# Nanobody substitutions at the helical face of a CHASE3 domain

The target is a CHASE3 domain-containing protein from Cytobacillus praedii.

Target sequence: MTGTPVCWTKMFKSFLSFKDFKEDLMIESDGIRGYLLSGDSIYLTDYDMARKRLHQRIEELMKTTVDNDAKQIVTELRNLHTNFEDISDSAIKFKITNNEAS

Starting nanobody, numbered sequentially like the target: QVQLVESGGGLAKPGGSLRLSCVATGTLSSISFMGWYRQAPGKDRELVAEIGRNGLTDYADSVKGRFTISRDDAKNAVYLQMSDLKSEDTAVYYCNIDDITISRGTLTYNSYWGQGTRVTVSS

The two are predicted to dock like this:
């Protein structure tokens, strides 16, 4: 038996976890963009949910990744995401203060 | 209620250093930005430095390379290390804390200000 059911299951779970990460990043990005363009807070629900799931996934990857090269990639993903959060906060502040300037 | 307590201002000579501290007390939900503004006599208040919840910084051009902002979330504190001080740095320095909270699709924005600490740089 060249492939075990456990091996296939681990490959599928890893692939699905990466796909879920990508989907949450897209939902997060679309959510903040939708809010900035429309002012409609319905987009902030998606943003907040996806942002929190991404935090959880990145922390899980940090804990479970033992290969140094792979851990460096996960660290860069965390840095990219935290920078995106700070930029998103800046954009939200700018929108709020411009809307209240009148 | 949120209160900001500033310290570390005073008199310095050109080329000297000061470290400003600001500690927030009270109920804070989600601090997004912490920062320092200054107002010199006869001038508008201007941003000196700010730092985002994950460490992204922004500095006024006039202080880049001389001032360093940092934050300590365990203490709800923000610091400004001021080095190579110049007479042009003379101003009242104000701590600012922004709270941007998103929960269940609701956005809450609050901005808090300290009372100011005076910095005087003179020979």

All structures and binding effects here are computational predictions, with no experimental measurements behind them.

## The three CDRs and target residues D86 to K93

The first mutant, N54G in CDR2, is predicted to strengthen binding and becomes the baseline. The asparagine packs against target T82 and D86 and hydrogen-bonds to E85 and D86. Glycine keeps only a backbone bond to D86, and a few packing contacts disappear elsewhere. Contacts alone don't explain the gain, but glycine's flexibility may suit this turn.

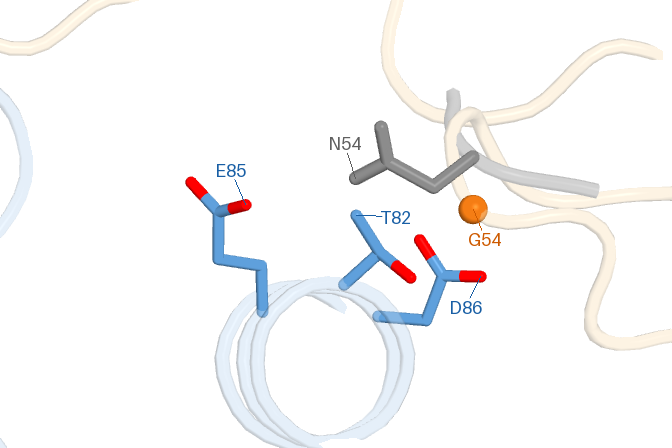
N54G beside target T82, E85 and D86, with the old side chain gray, the new one orange and target residues blue. These views use one predicted model apiece and draw its polar contacts as dashes; a bond that most other predictions lack is treated as absent in the text.

Pairing I100K with I102G in CDR3 is predicted to be severely damaging. In the baseline, I100 rests on target D89, and I102 on L44, Y47 and D48. The mutant has no reliable placement. Losing two hydrophobic side chains is a plausible cause, though their effects can't be separated.

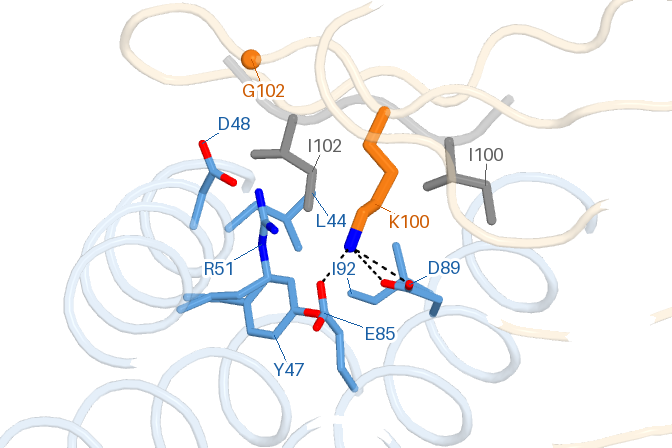
I100K and I102G with target L44, Y47, D48, D89 and I92.

F33L in CDR1 plus R53E in CDR2 is far inferior by the score. F33 lies against target D89 and S90, while R53 forms a salt bridge with D89. The mutant cannot be docked with confidence. Glutamate might repel D89, but either substitution could be responsible.

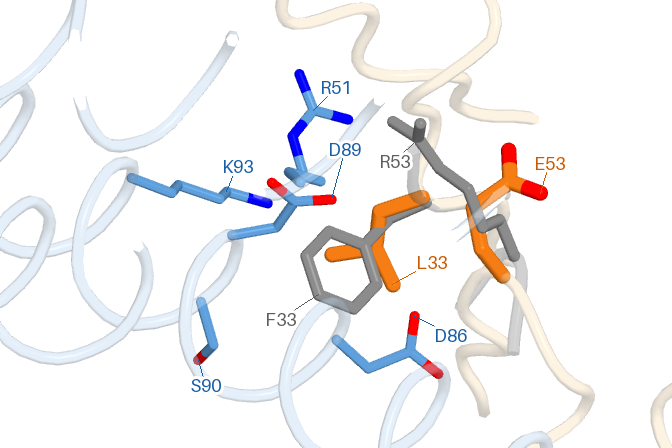
F33L and R53E, laid onto the earlier pose, near target R51, D86, D89, S90 and K93.

F33I together with G52L is expected to give a stronger binder, and both carry forward. Position 33 trades target D89 and S90 for K93. Leucine at CDR2 position 52 packs on target D86 and S90, where glycine only grazes D86, perhaps filling space left by the smaller residue 33. The nanobody's framework Y37 also gains a hydrogen bond to target K93.

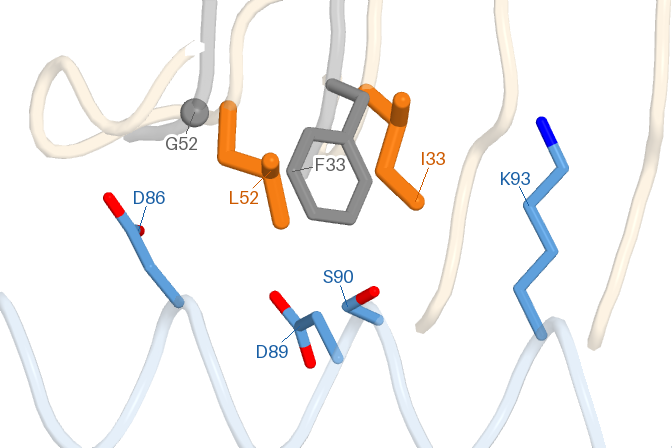
F33I and G52L with target D86, D89, S90 and K93.

S32N, in CDR1, is predicted to weaken binding sharply. The baseline serine only brushes target D89, yet asparagine leaves the binding mode uncertain. So light a contact explains little, though space may be tight.

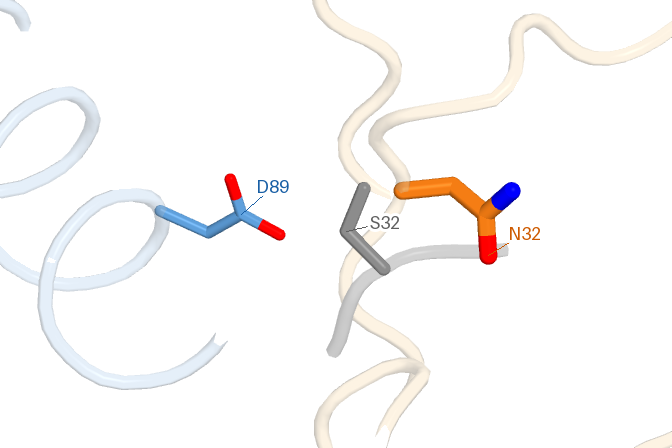
S32N next to target D89.

## The CDR3 tip and target residues S41 to D48

R104E is predicted to be tolerated, with no real gain, so the baseline stays. Arginine and glutamate both hydrogen-bond to target D48 through their backbone, which probably explains why reversing the charge matters so little.

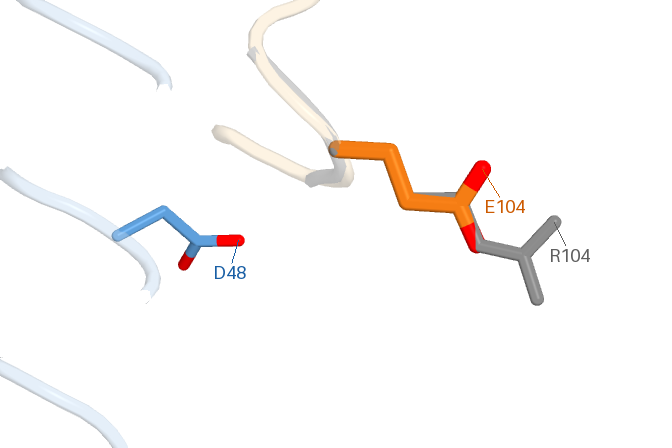
R104E next to target D48.

R104K also scores level with the baseline and is not kept. Lysine preserves the charge but makes only glancing contact with target D48, suggesting that even the backbone bond is dispensable.

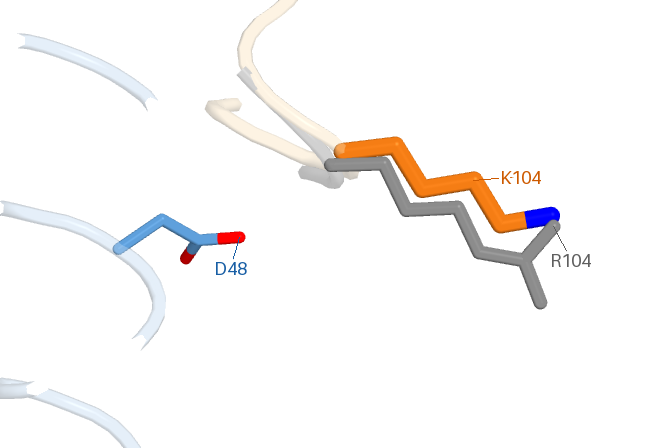
R104K next to target D48.

With G105F, the nanobody is expected to be a much weaker binder. Glycine skims target S41, L44 and T45, whereas the phenylalanine mutant finds no convincing pose. The ring may be too bulky, or the loop may need a bend that glycine adopts easily.

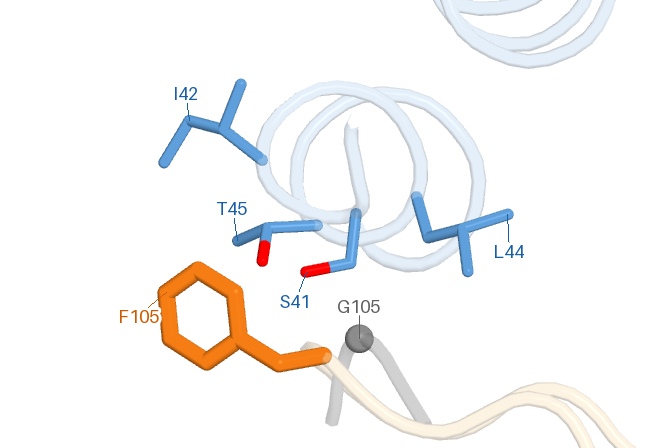
G105F with target S41, I42, L44 and T45.

I102Y is far inferior by the score. Isoleucine packs against target L44, Y47 and D48 and makes a backbone hydrogen bond to R51. With tyrosine, no dependable complex emerges, suggesting that this site suits a compact aliphatic side chain better than a long aromatic one.

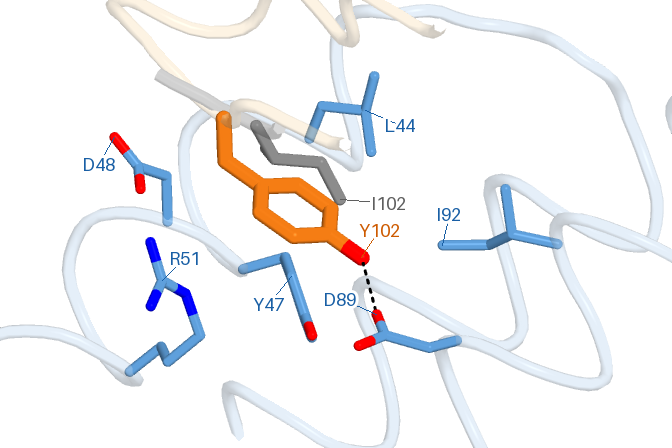
I102Y among target L44, Y47, D48, R51, D89 and I92.

## The flanks of the target's D86 to I96 helix

The combination of I33M and L56F is predicted to leave binding about the same, and is set aside. Methionine keeps target K93 and adds D89, but phenylalanine in CDR2 loses leucine's packing and backbone bond at D86. Nanobody S32 gains a hydrogen bond to target D89, while Y37 and E50 lose their bonds to K93. Gains and losses may cancel.

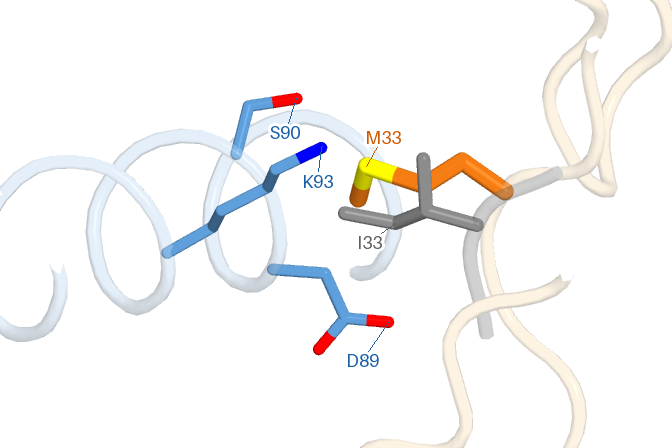
I33M with target D89, S90 and K93.

Y109N, in CDR3, is predicted to be highly damaging. The tyrosine packs on target I96, and without it the nanobody's position becomes uncertain. A small, polar asparagine probably cannot cover that hydrophobic surface.

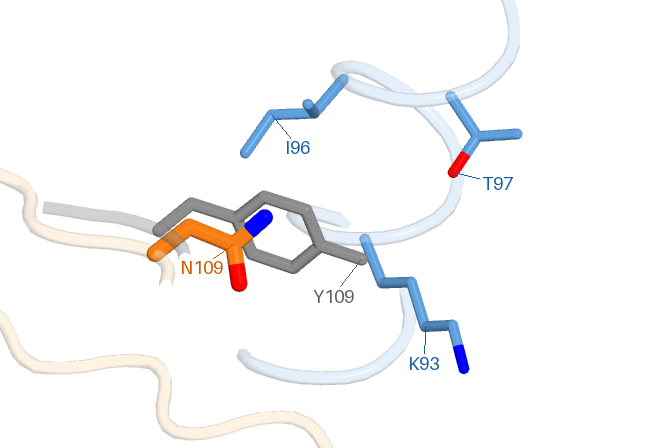
Y109N near target K93, I96 and T97.

D58K in CDR2 is predicted to be advantageous and joins the baseline. Neither side chain touches the target consistently, so direct contacts offer no explanation. Swapping negative charge for positive may help at a distance from the acidic target residues D86 and D89.

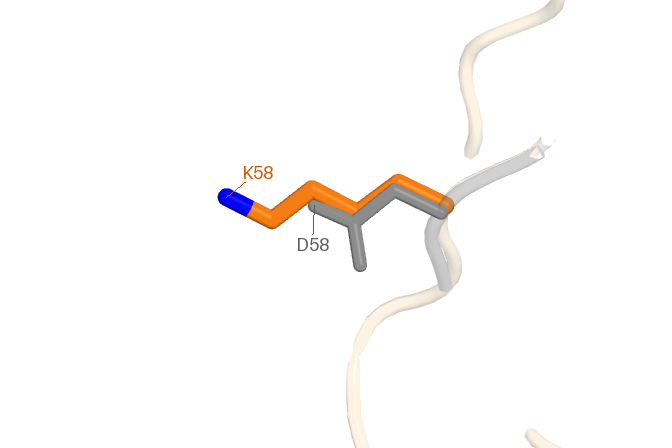
D58K, with no target residue close enough to be drawn.

## CDR3 and its partner loops across the helices

The I33E and I102N double mutant is expected to bind far more weakly. Nanobody I33 packs on target K93, and I102 on L44, Y47 and D48. Making both polar leaves no trustworthy pose, even though glutamate could in principle pair with lysine. Lost hydrophobic packing at either site could account for it.

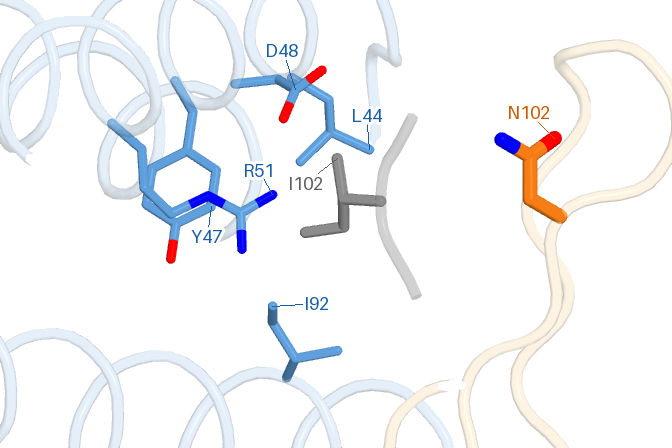
I102N, laid onto the earlier pose, with target L44, Y47, D48, R51 and I92.

S103Q is predicted to be neutral and is not adopted. Serine and glutamine both sit at the margin of target D48 and K52, so the extra length apparently adds nothing useful.

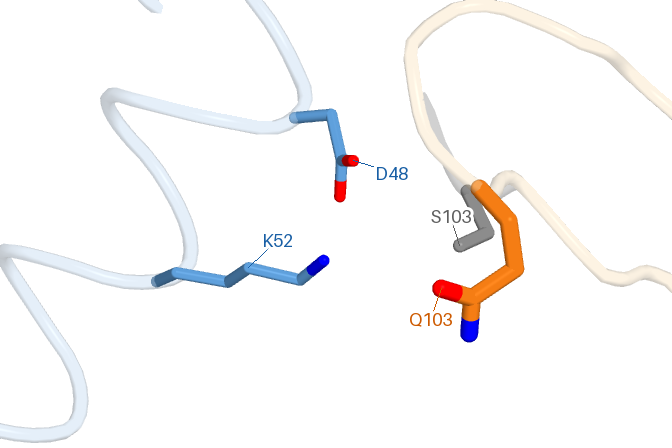
S103Q beside target D48 and K52.

Combining L56V with G105L is predicted to weaken binding greatly. Baseline L56 packs on target D86 and bonds to it through the backbone, while G105 lies by S41, L44 and T45. The mutant has no well-defined placement. This echoes G105F, although the valine may contribute.

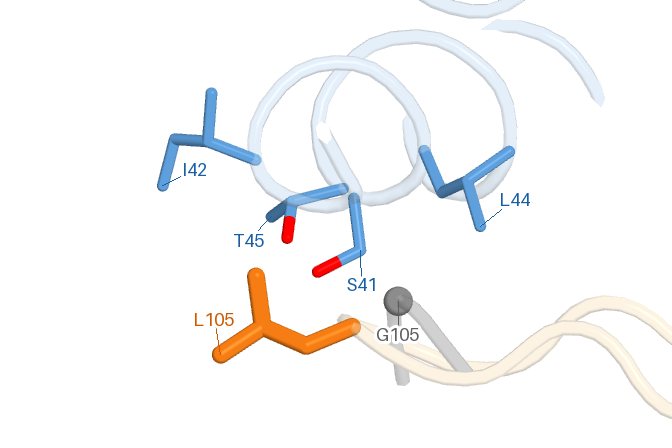
G105L with target S41, I42, L44 and T45.

## The nanobody surface around target D86 and D89

L52F with D98N is superior by the score and becomes the baseline. Phenylalanine keeps leucine's contacts with target D86 and S90 and extends to D89. In CDR3, asparagine still packs on target K93 but gives up aspartate's salt bridge. Nanobody K58 now hydrogen-bonds to target S90, and I33 and Y109 gain packing. Broader coverage and less negative charge may both help, but neither substitution is tested alone.

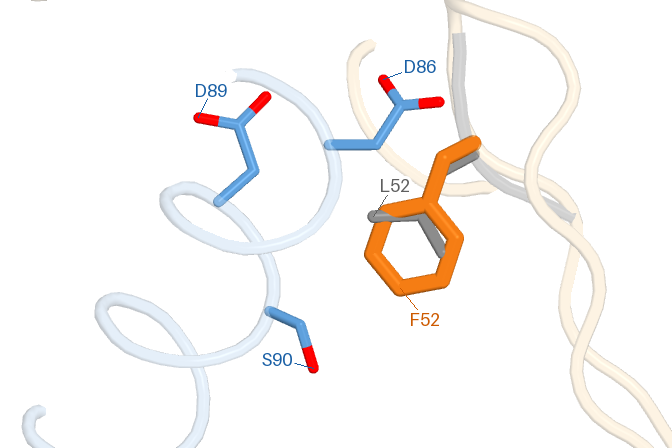
L52F against target D86, D89 and S90.

I100A is predicted to do major damage. Isoleucine packs on target D89 and I92, while alanine holds no lasting contact. Nanobody F52, G55 and K58 each lose a contact too, and R53 regains its salt bridge with target D89 without rescuing the score. The isoleucine's bulk seems to help seat the wider interface.

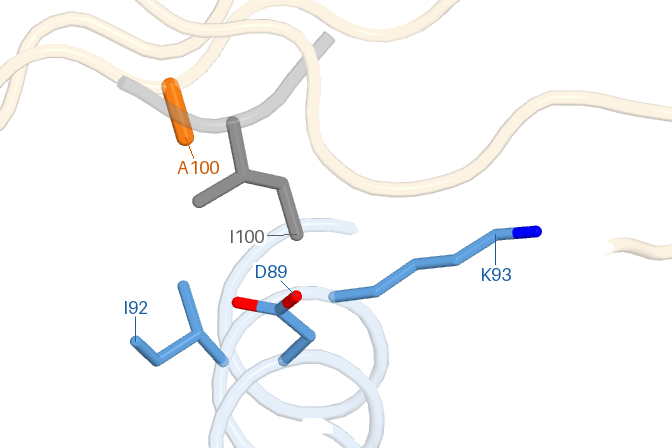
I100A near target D89, I92 and K93.

G54Q is expected to be a weaker binder than the baseline. Glutamine keeps the backbone bond to target D86, packs on T82 and D86 and hydrogen-bonds to E85, but nanobody F52 loses contact with D89. Like the original asparagine, it makes more contacts than glycine and fares worse, perhaps because a side chain here strains the turn.

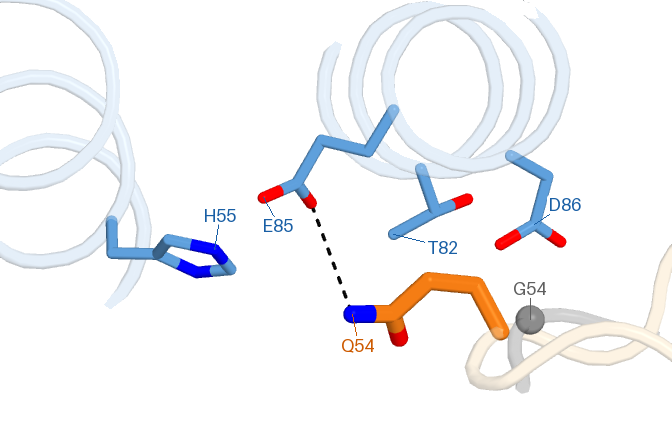
G54Q with target H55, T82, E85 and D86.

## The whole interface

The best design carries F33I, G52F (by way of leucine), N54G, D58K and D98N. It is far superior to the starting nanobody by the score, and its predicted interface is moderately confident.

Final sequence: QVQLVESGGGLAKPGGSLRLSCVATGTLSSISIMGWYRQAPGKDRELVAEIFRGGLTKYADSVKGRFTISRDDAKNAVYLQMSDLKSEDTAVYYCNINDITISRGTLTYNSYWGQGTRVTVSS

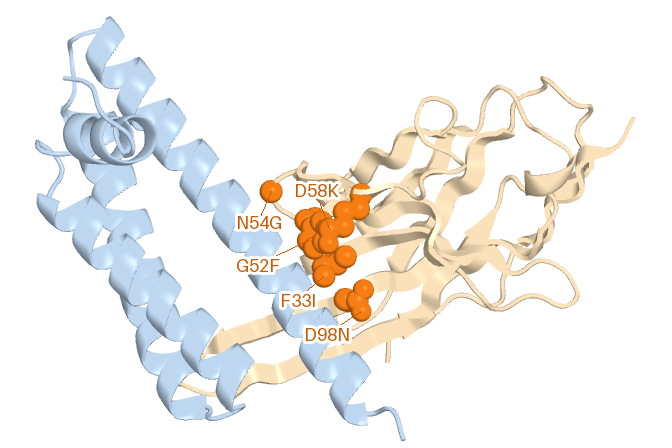
The final complex, with the target pale blue, the nanobody pale orange and side chains that differ from the start as orange spheres.

The predictions favor hydrophobic CDR3 side chains spanning the target's helices. Nanobody I100 covers target D89 and I92, I102 fits against L44, Y47 and D48, and Y109 lies over K93, I96 and T97. Shrinking 100, making 102 aromatic or making 109 small and polar each carries a large predicted cost. Nanobody L107 packs on target Y35, L44, I92 and I96, but was never varied.

Around target D86 to S90, the models prefer a large hydrophobic residue at nanobody position 52, paired with an aliphatic one at 33. They also favor glycine at 54, within a stretch of backbone from 54 to 56 that bonds to target D86, and lysine over aspartate at 58. Target K93 is held by the nanobody's Y37 and E50, and the best design does without a second salt bridge from position 98.

The predictions argue against bulky replacements for nanobody G105, asparagine at 32 and amide side chains at 54. Positions 103 and 104 accept the polar and charged substitutions tried, with no predicted benefit.